# Shaping a nanobody against a bacterial HIT domain protein

How does a binder grip a surface where oily side chains lie among charges and exposed backbone? Our target, a bacterial HIT domain-containing protein, poses that problem. Covering its hydrophobic groups releases water, but any polar group buried along the way needs a new partner.

The target sequence: MSDCLFCKFVAREIVPDVVAESEHSLAFRDINPQAPTHVLVVPKRHVENAGELAKASAEELADLVLLARAAARQDGLVDGYRLVFNTGAQAGQTVFHAHLHVLGGRTMEWPPG

The starting nanobody: QVQLQESGGGLVQAGGSLRLSCAASERNISDFVLGWYRQAPGKEREFVATITRTGRTYYADSVKGRFTISRDNAKNTVYLQMNSLKPEDTAVYYCAALGTDDGDYEIYWGQGTQVTVSS

Every structure and binding effect described here is computed rather than measured. Residues are numbered sequentially along each chain, not by an antibody scheme.

On the target, helical Leu5, Phe6 and Phe9 form a hydrophobic patch with strand residues Phe28 and Leu40 and loop residue Ile31. Nearby, a loop running through Ile14, Val15, Pro16, Asp17 and Val18 faces the binder's framework and CDR2. We compare each mutant with the current lead, the best design so far, beginning with the starting nanobody.

## Thr100Tyr

The binder's Thr100, in CDR3, rests against target Ile31. Gain, loss or no change from a tyrosine here?

Essentially no change is predicted, so the current lead stays. Tyr100 lies against target Asn32 instead, perhaps trading one contact for another of similar worth.

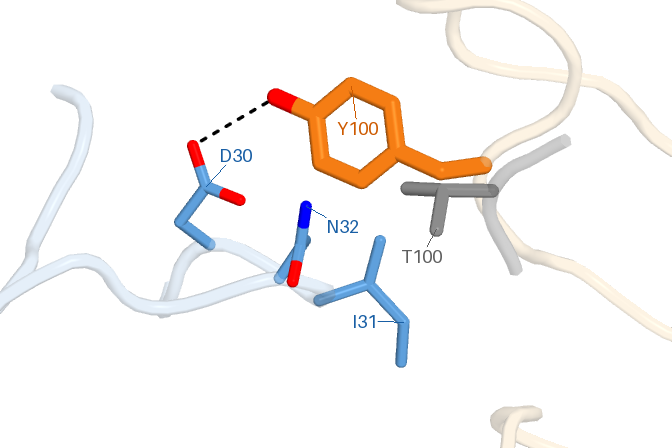
Thr100Tyr, with the old side chain in gray, the new one in orange, and target Asp30, Ile31 and Asn32 in blue. Each close-up shows one of several predicted models, with close polar atoms joined by dashes; some don't hold up in repeat predictions, and the text doesn't count them.

## Asp31Gly

In the binder's CDR1, Asp31 only grazes target Ile31. Is glycine likely to make the binder stickier?

No, it is predicted to be less sticky, and the mutant has no reliable modelled position on the target. So faint a contact does not explain the loss, though glycine may loosen the loop.

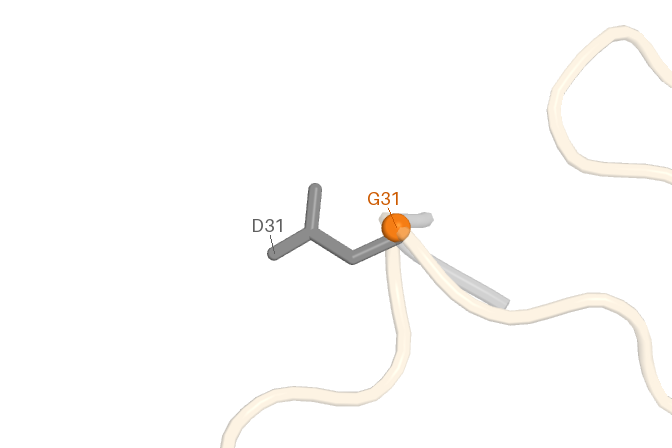
Asp31Gly, with no target residue close enough to be drawn.

## Gly99Val

Gly99 of the binder's CDR3 also just brushes target Ile31. Does valine help or harm binding?

It harms predicted binding badly, leaving no convincing bound arrangement. Glycine allows tight spaces and backbone angles that a branched residue cannot manage, and CDR3 may need one or both here.

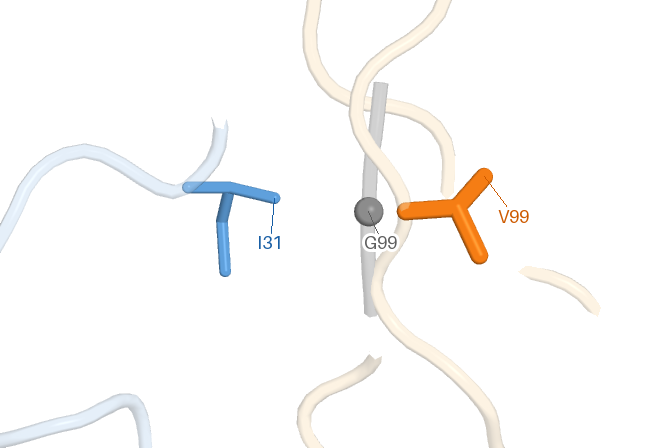
Gly99Val laid onto the earlier design's pose, beside target Ile31.

## Arg56His

The binder's Arg56, in CDR2, forms a salt bridge with target Asp17 and a hydrogen bond to the backbone of target Val18. It also sits near the target's positively charged Arg29. Does histidine reduce affinity?

Yes, predicted affinity falls, and the binder's placement becomes uncertain. Histidine is shorter and mostly neutral, so it probably gives up the salt bridge.

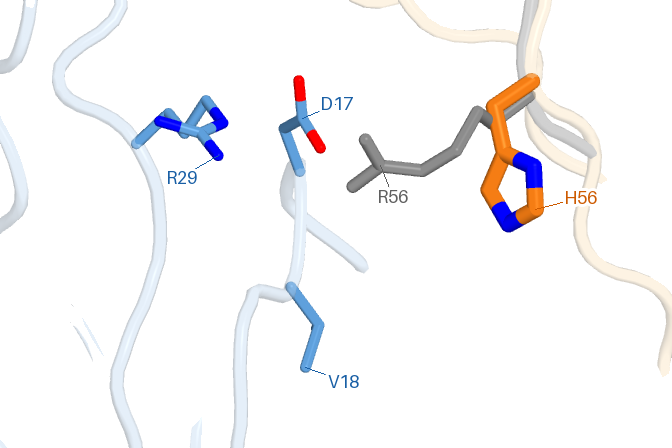
Arg56His with target Asp17, Val18 and Arg29.

## Arg56Ser

Serine at the same binder position removes both the attraction to target Asp17 and the repulsion from target Arg29, while keeping a small polar group. Does it make a better binder?

No, a worse one by prediction, again without a dependable complex. Both replacements suggest that arginine's reach and charge are worth more than the nearby repulsion costs.

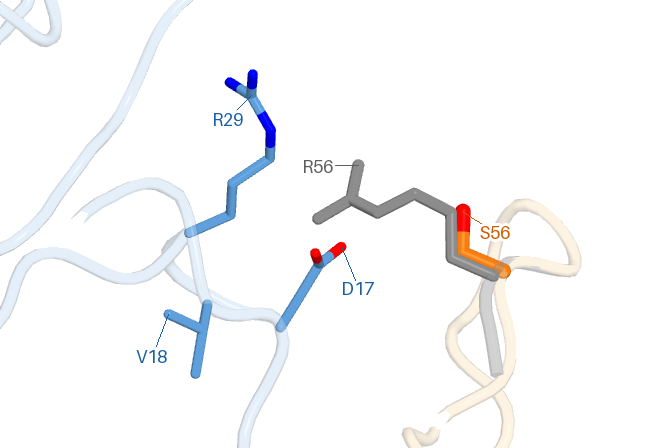
Arg56Ser with target Asp17, Val18 and Arg29.

## Tyr105Glu

Tyr105, in the binder's CDR3, nestles against target Leu5, Phe6, Phe9, Ile31 and Leu40 and hydrogen-bonds to target Asp30. Should we expect a gain, a loss or no change from glutamate?

A large predicted loss, with no trustworthy binding mode. The mutation likely strips an aromatic cover from the hydrophobic patch and brings a negative charge near the target's Asp30.

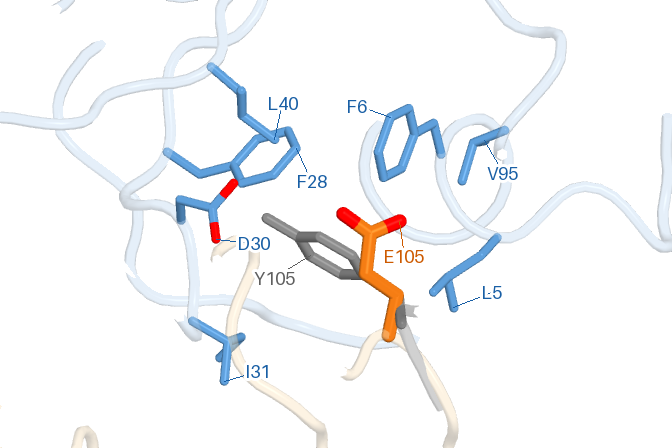
Tyr105Glu laid onto the earlier design's pose, among target residues including Leu5, Phe6, Asp30, Ile31 and Leu40.

## Leu98Phe

The binder's Leu98, also in CDR3, fits against target Phe9, Pro16 and Ile31. Is the larger phenylalanine likely to be stickier?

No, the mutant is expected to be far less sticky, and it cannot be placed with confidence. A broad, rigid ring may not fit the space that leucine occupies.

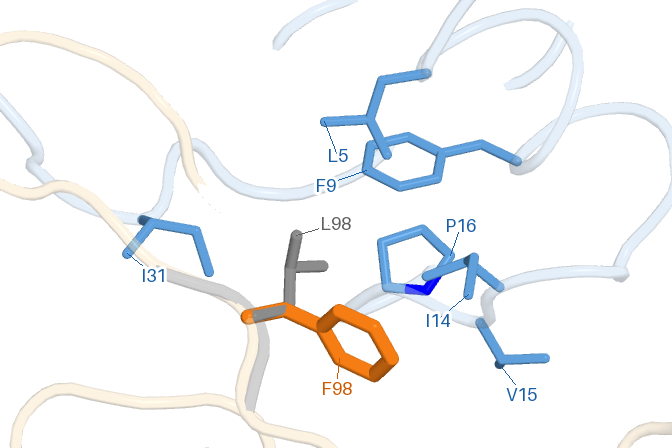
Leu98Phe overlaid on the earlier design's pose, near target residues including Phe9, Pro16 and Ile31.

## Val33Tyr

Val33, in the binder's CDR1, makes only glancing contact with target Val15 and Ile31. Does reaching farther with tyrosine help or harm?

It harms computed binding, and no clear docking emerges. The old contacts say little about why, but a light touch need not mean there is room for a ring.

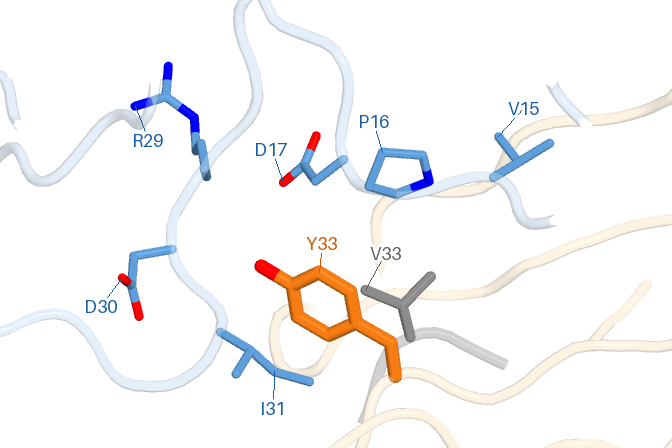
Val33Tyr with target Val15, Pro16, Asp17, Arg29, Asp30 and Ile31.

## Leu98Ile

Return to the binder's Leu98, against target Phe9, Pro16 and Ile31. Isoleucine has the same volume but branches nearer the backbone. Does it reduce affinity?

Yes, predicted affinity drops sharply, and the bound geometry is unresolved. Size alone cannot account for this, so the position probably selects for shape.

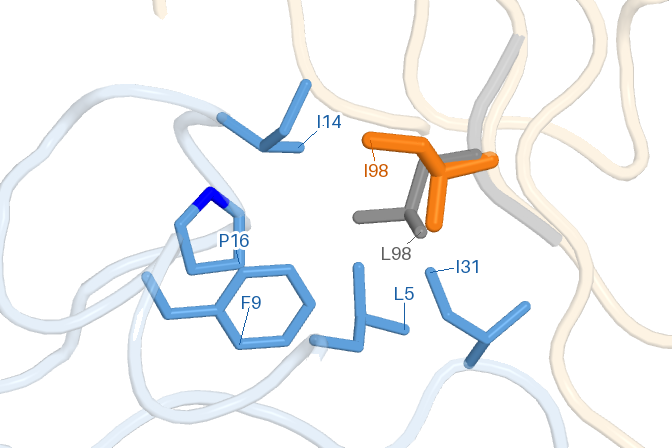
Leu98Ile overlaid on the earlier design's pose, with target Leu5, Phe9, Ile14, Pro16 and Ile31.

## Leu98Met

Methionine offers those same target residues a flexible, unbranched hydrophobic chain. Does putting it in place of the binder's Leu98 make a better binder?

No, the prediction is a far worse one, with no settled fit. Since a ring, an isomer and a flexible chain all fare poorly, leucine's forked tip seems particularly suited to this spot.

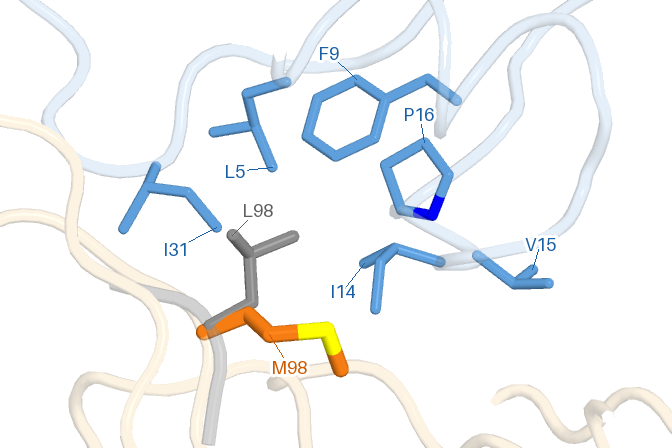
Leu98Met overlaid on the earlier design's pose, near target residues including Phe9, Pro16 and Ile31.

## Tyr58Phe

The binder's Tyr58, in CDR2, leans on target Val15 and hydrogen-bonds to the backbone of target Val18. Gain, loss or no change from removing its hydroxyl?

A predicted gain, and this mutant becomes the current lead. Phe58 loses the hydrogen bond and lies against target Asp17. The hydroxyl may have repaid too little of the cost of shedding its water, or held the ring in a less favorable position.

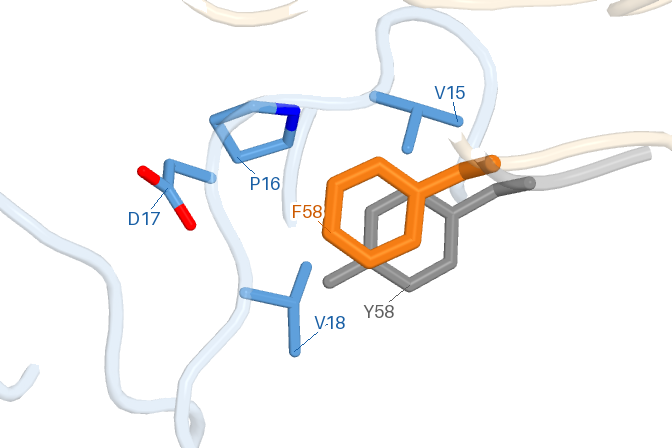
Tyr58Phe with target Val15, Pro16, Asp17 and Val18.

## Ile107Phe

Ile107, in the binder's CDR3, touches target Ile14. Is phenylalanine likely to stick better?

No, modelled binding is much weaker, and the complex is no longer well defined. The binder's framework residues Tyr37 and Trp109 also gather around target Ile14, so another ring may crowd them.

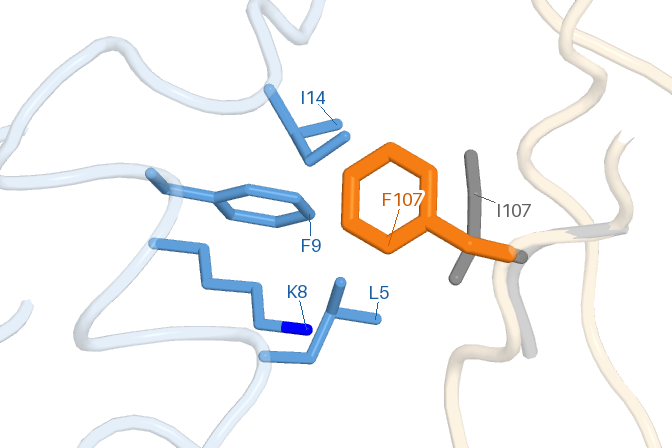
Ile107Phe laid onto the earlier design's pose, with target Leu5, Lys8, Phe9 and Ile14.

## Thr50Ile

In the current lead, CDR2's Thr50 hydrogen-bonds to the backbone of target Val15. Does isoleucine help or harm?

It does great harm to predicted binding and yields no credible placement. Isoleucine has no hydroxyl and adds bulk, so it could leave a target backbone group unpaired while crowding the loop.

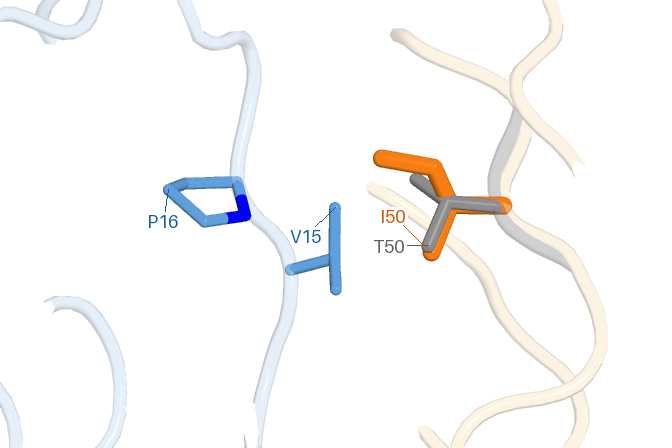
Thr50Ile laid onto the earlier design's pose, with target Val15 and Pro16.

## Thr100Tyr in the Tyr58Phe background

With Phe58 in place, the binder's Thr100 hydrogen-bonds to target Asn32. Does exchanging it for tyrosine now reduce affinity?

No, it raises predicted affinity, making Tyr58Phe/Thr100Tyr the current lead. The ring rests against target Asn32, where its broad face may be worth more than the hydrogen bond. It touches that same residue in the earlier, neutral mutant, so the contacts do not fully explain the difference. A mutation's value can depend on the rest of the binder.

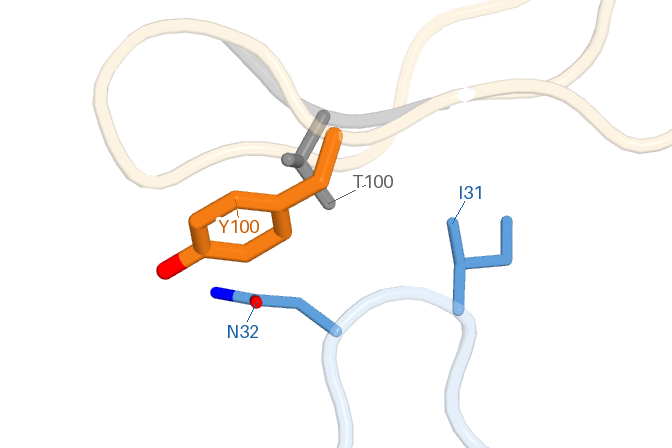
Thr100Tyr with target Ile31 and Asn32.

## Tyr105Trp

The binder's Tyr105 now contacts target Leu5, Phe6, Ile31 and Leu40 and keeps its hydrogen bond to target Asp30. Does tryptophan make a better binder?

Yes, a far better one by prediction, and Tyr58Phe/Thr100Tyr/Tyr105Trp becomes the current lead. Trp105 keeps those hydrophobic neighbors, reaches target Phe9 and Phe28, and rests against Asp30 without the hydrogen bond. Another hydrogen bond, from the backbone of binder Gly103 to target Thr94, also disappears. Fuller coverage of the hydrophobic patch apparently outweighs these losses.

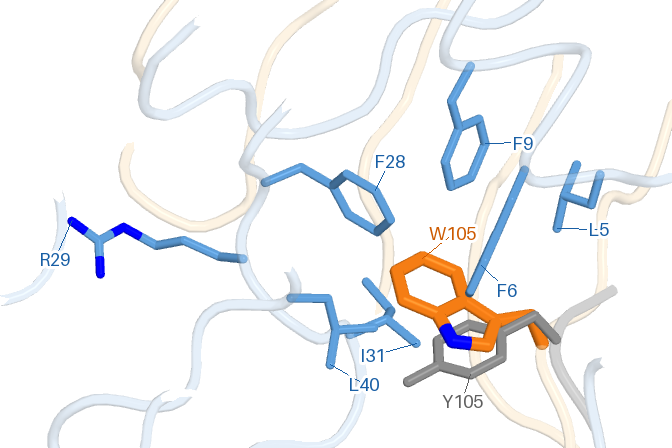
Tyr105Trp with target Leu5, Phe6, Phe9, Phe28, Arg29, Ile31 and Leu40.

## Thr52Tyr

Thr52, in the binder's CDR2, sits against target Asp17. Does tyrosine bring a gain, a loss or no change?

A large computed loss. Tyr52 touches target Pro16 and Asp17 and hydrogen-bonds to the Pro16 backbone, while binder Leu98 reaches target Leu5 and binder Gly103 regains its bond to target Thr94. However, binder Thr50 loses both its packing and its hydrogen bond with target Val15, and binder Arg56 loses its bond to the target's Val18 backbone. The ring probably makes its own contacts by displacing its CDR2 neighbors.

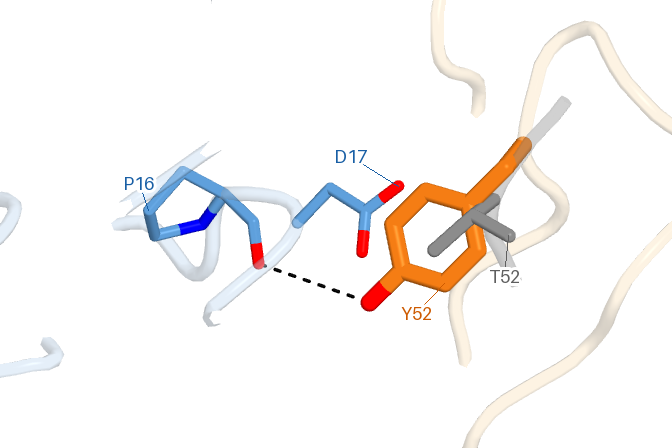
Thr52Tyr with target Pro16 and Asp17.

## Thr52Ser

Now trim a methyl group from the binder's Thr52, beside target Asp17. Is serine likely to make the binder stickier?

No, predicted binding is about unchanged, and the current lead keeps threonine. Ser52 still touches Asp17, and binder Arg53 gains contact with target Pro33, but binder Thr50 and Arg56 lose their hydrogen bonds to the target backbone. Those bonds also vanish with tyrosine, so its penalty may owe more to bulk and the lost packing against target Val15.

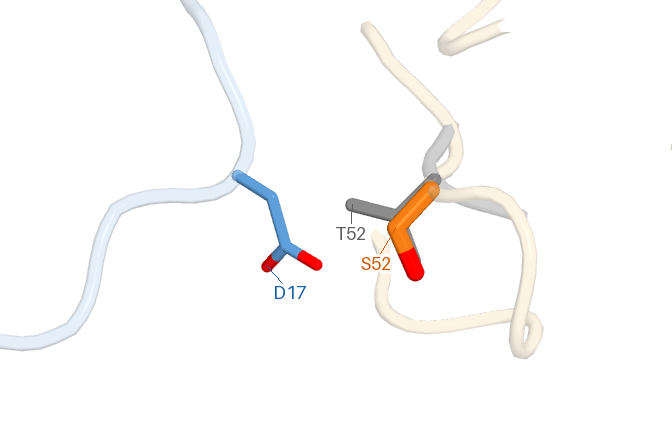
Thr52Ser with target Asp17.

## Trp105Ile

The binder's Trp105 spans target Leu5, Phe6, Phe9, Phe28, Asp30, Ile31 and Leu40. Does isoleucine, also hydrophobic, help or harm?

It severely harms predicted binding. Ile105 reaches only target Leu5. Binder Leu98 and Ile107 pick up target Ile31 and Leu5 respectively, while binder Phe58 loses target Val15. Taken with glutamate, tyrosine and tryptophan, this suggests that position 105 needs a broad aromatic surface to span the patch.

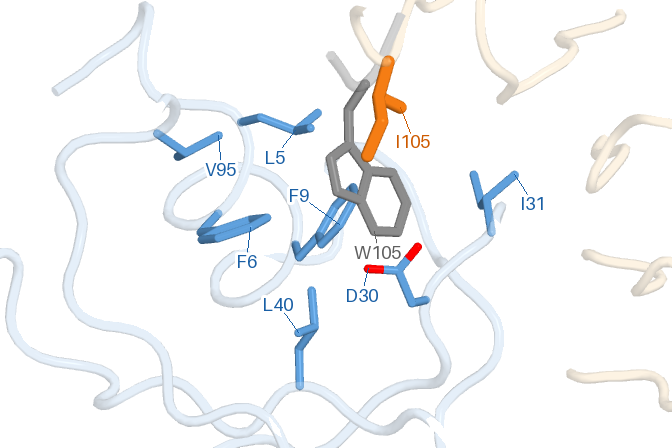
Trp105Ile among target residues including Leu5, Phe6, Phe9, Ile31 and Leu40.

## Ile107Val

Valine shortens the binder's Ile107, which rests on target Ile14, by one carbon. Does that reduce affinity?

No, predicted affinity stays about where it is, and the current lead keeps isoleucine. Val107 still meets target Ile14. The position seems to tolerate a slightly smaller branched residue much more readily than a phenylalanine ring.

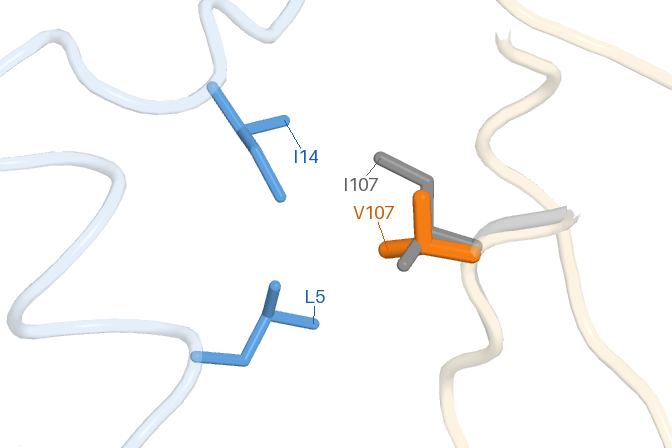
Ile107Val with target Leu5 and Ile14.

## Tyr58Phe/Thr100Tyr/Tyr105Trp

The best design overall carries these three mutations. It is predicted to bind far better than the starting nanobody, and its interface is modelled with confidence.

Its sequence: QVQLQESGGGLVQAGGSLRLSCAASERNISDFVLGWYRQAPGKEREFVATITRTGRTFYADSVKGRFTISRDNAKNTVYLQMNSLKPEDTAVYYCAALGYDDGDWEIYWGQGTQVTVSS

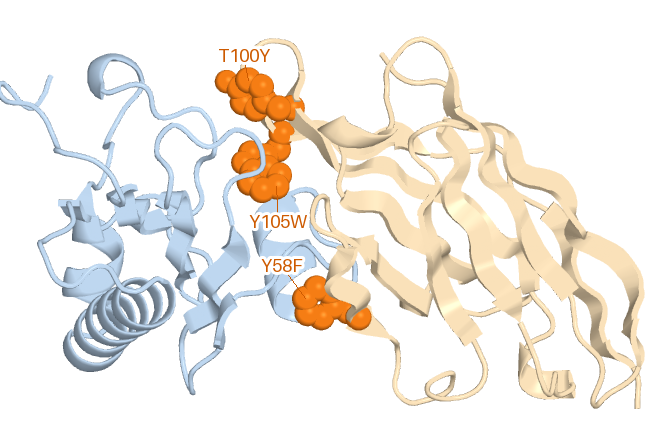
The whole final complex, with the target in pale blue, the binder in pale orange, and the Tyr58Phe/Thr100Tyr/Tyr105Trp side chains as orange spheres.

What, then, does this target want from a binder? At its hydrophobic patch, the predictions favor a large aromatic residue at binder position 105, with tryptophan the best of those tried, supported by leucine at 98 and glycine at 99. Tyrosine at 100, against target Asn32, is favored once the binder carries Phe58.

Along the target's loop from Ile14 to Val18, they favor threonine at binder position 50, a small residue such as threonine or serine at 52, arginine at 56 to pair with target Asp17, and phenylalanine at 58. Isoleucine or valine suits 107. The binder's Tyr37, Phe47 and Trp109 also contact this loop, and its Arg53 hydrogen-bonds to the backbone of target Ile31, but no mutant tests their importance.

The predictions argue against an acidic or small aliphatic residue at binder position 105, glycine at 31, histidine or serine at 56, and even conservative replacements for Leu98. They also disfavor the bulkier residues tried at 33, 50, 52, 99 and 107. Extra size appears to pay only where the target has surface left to cover and the neighboring residues can keep their fit.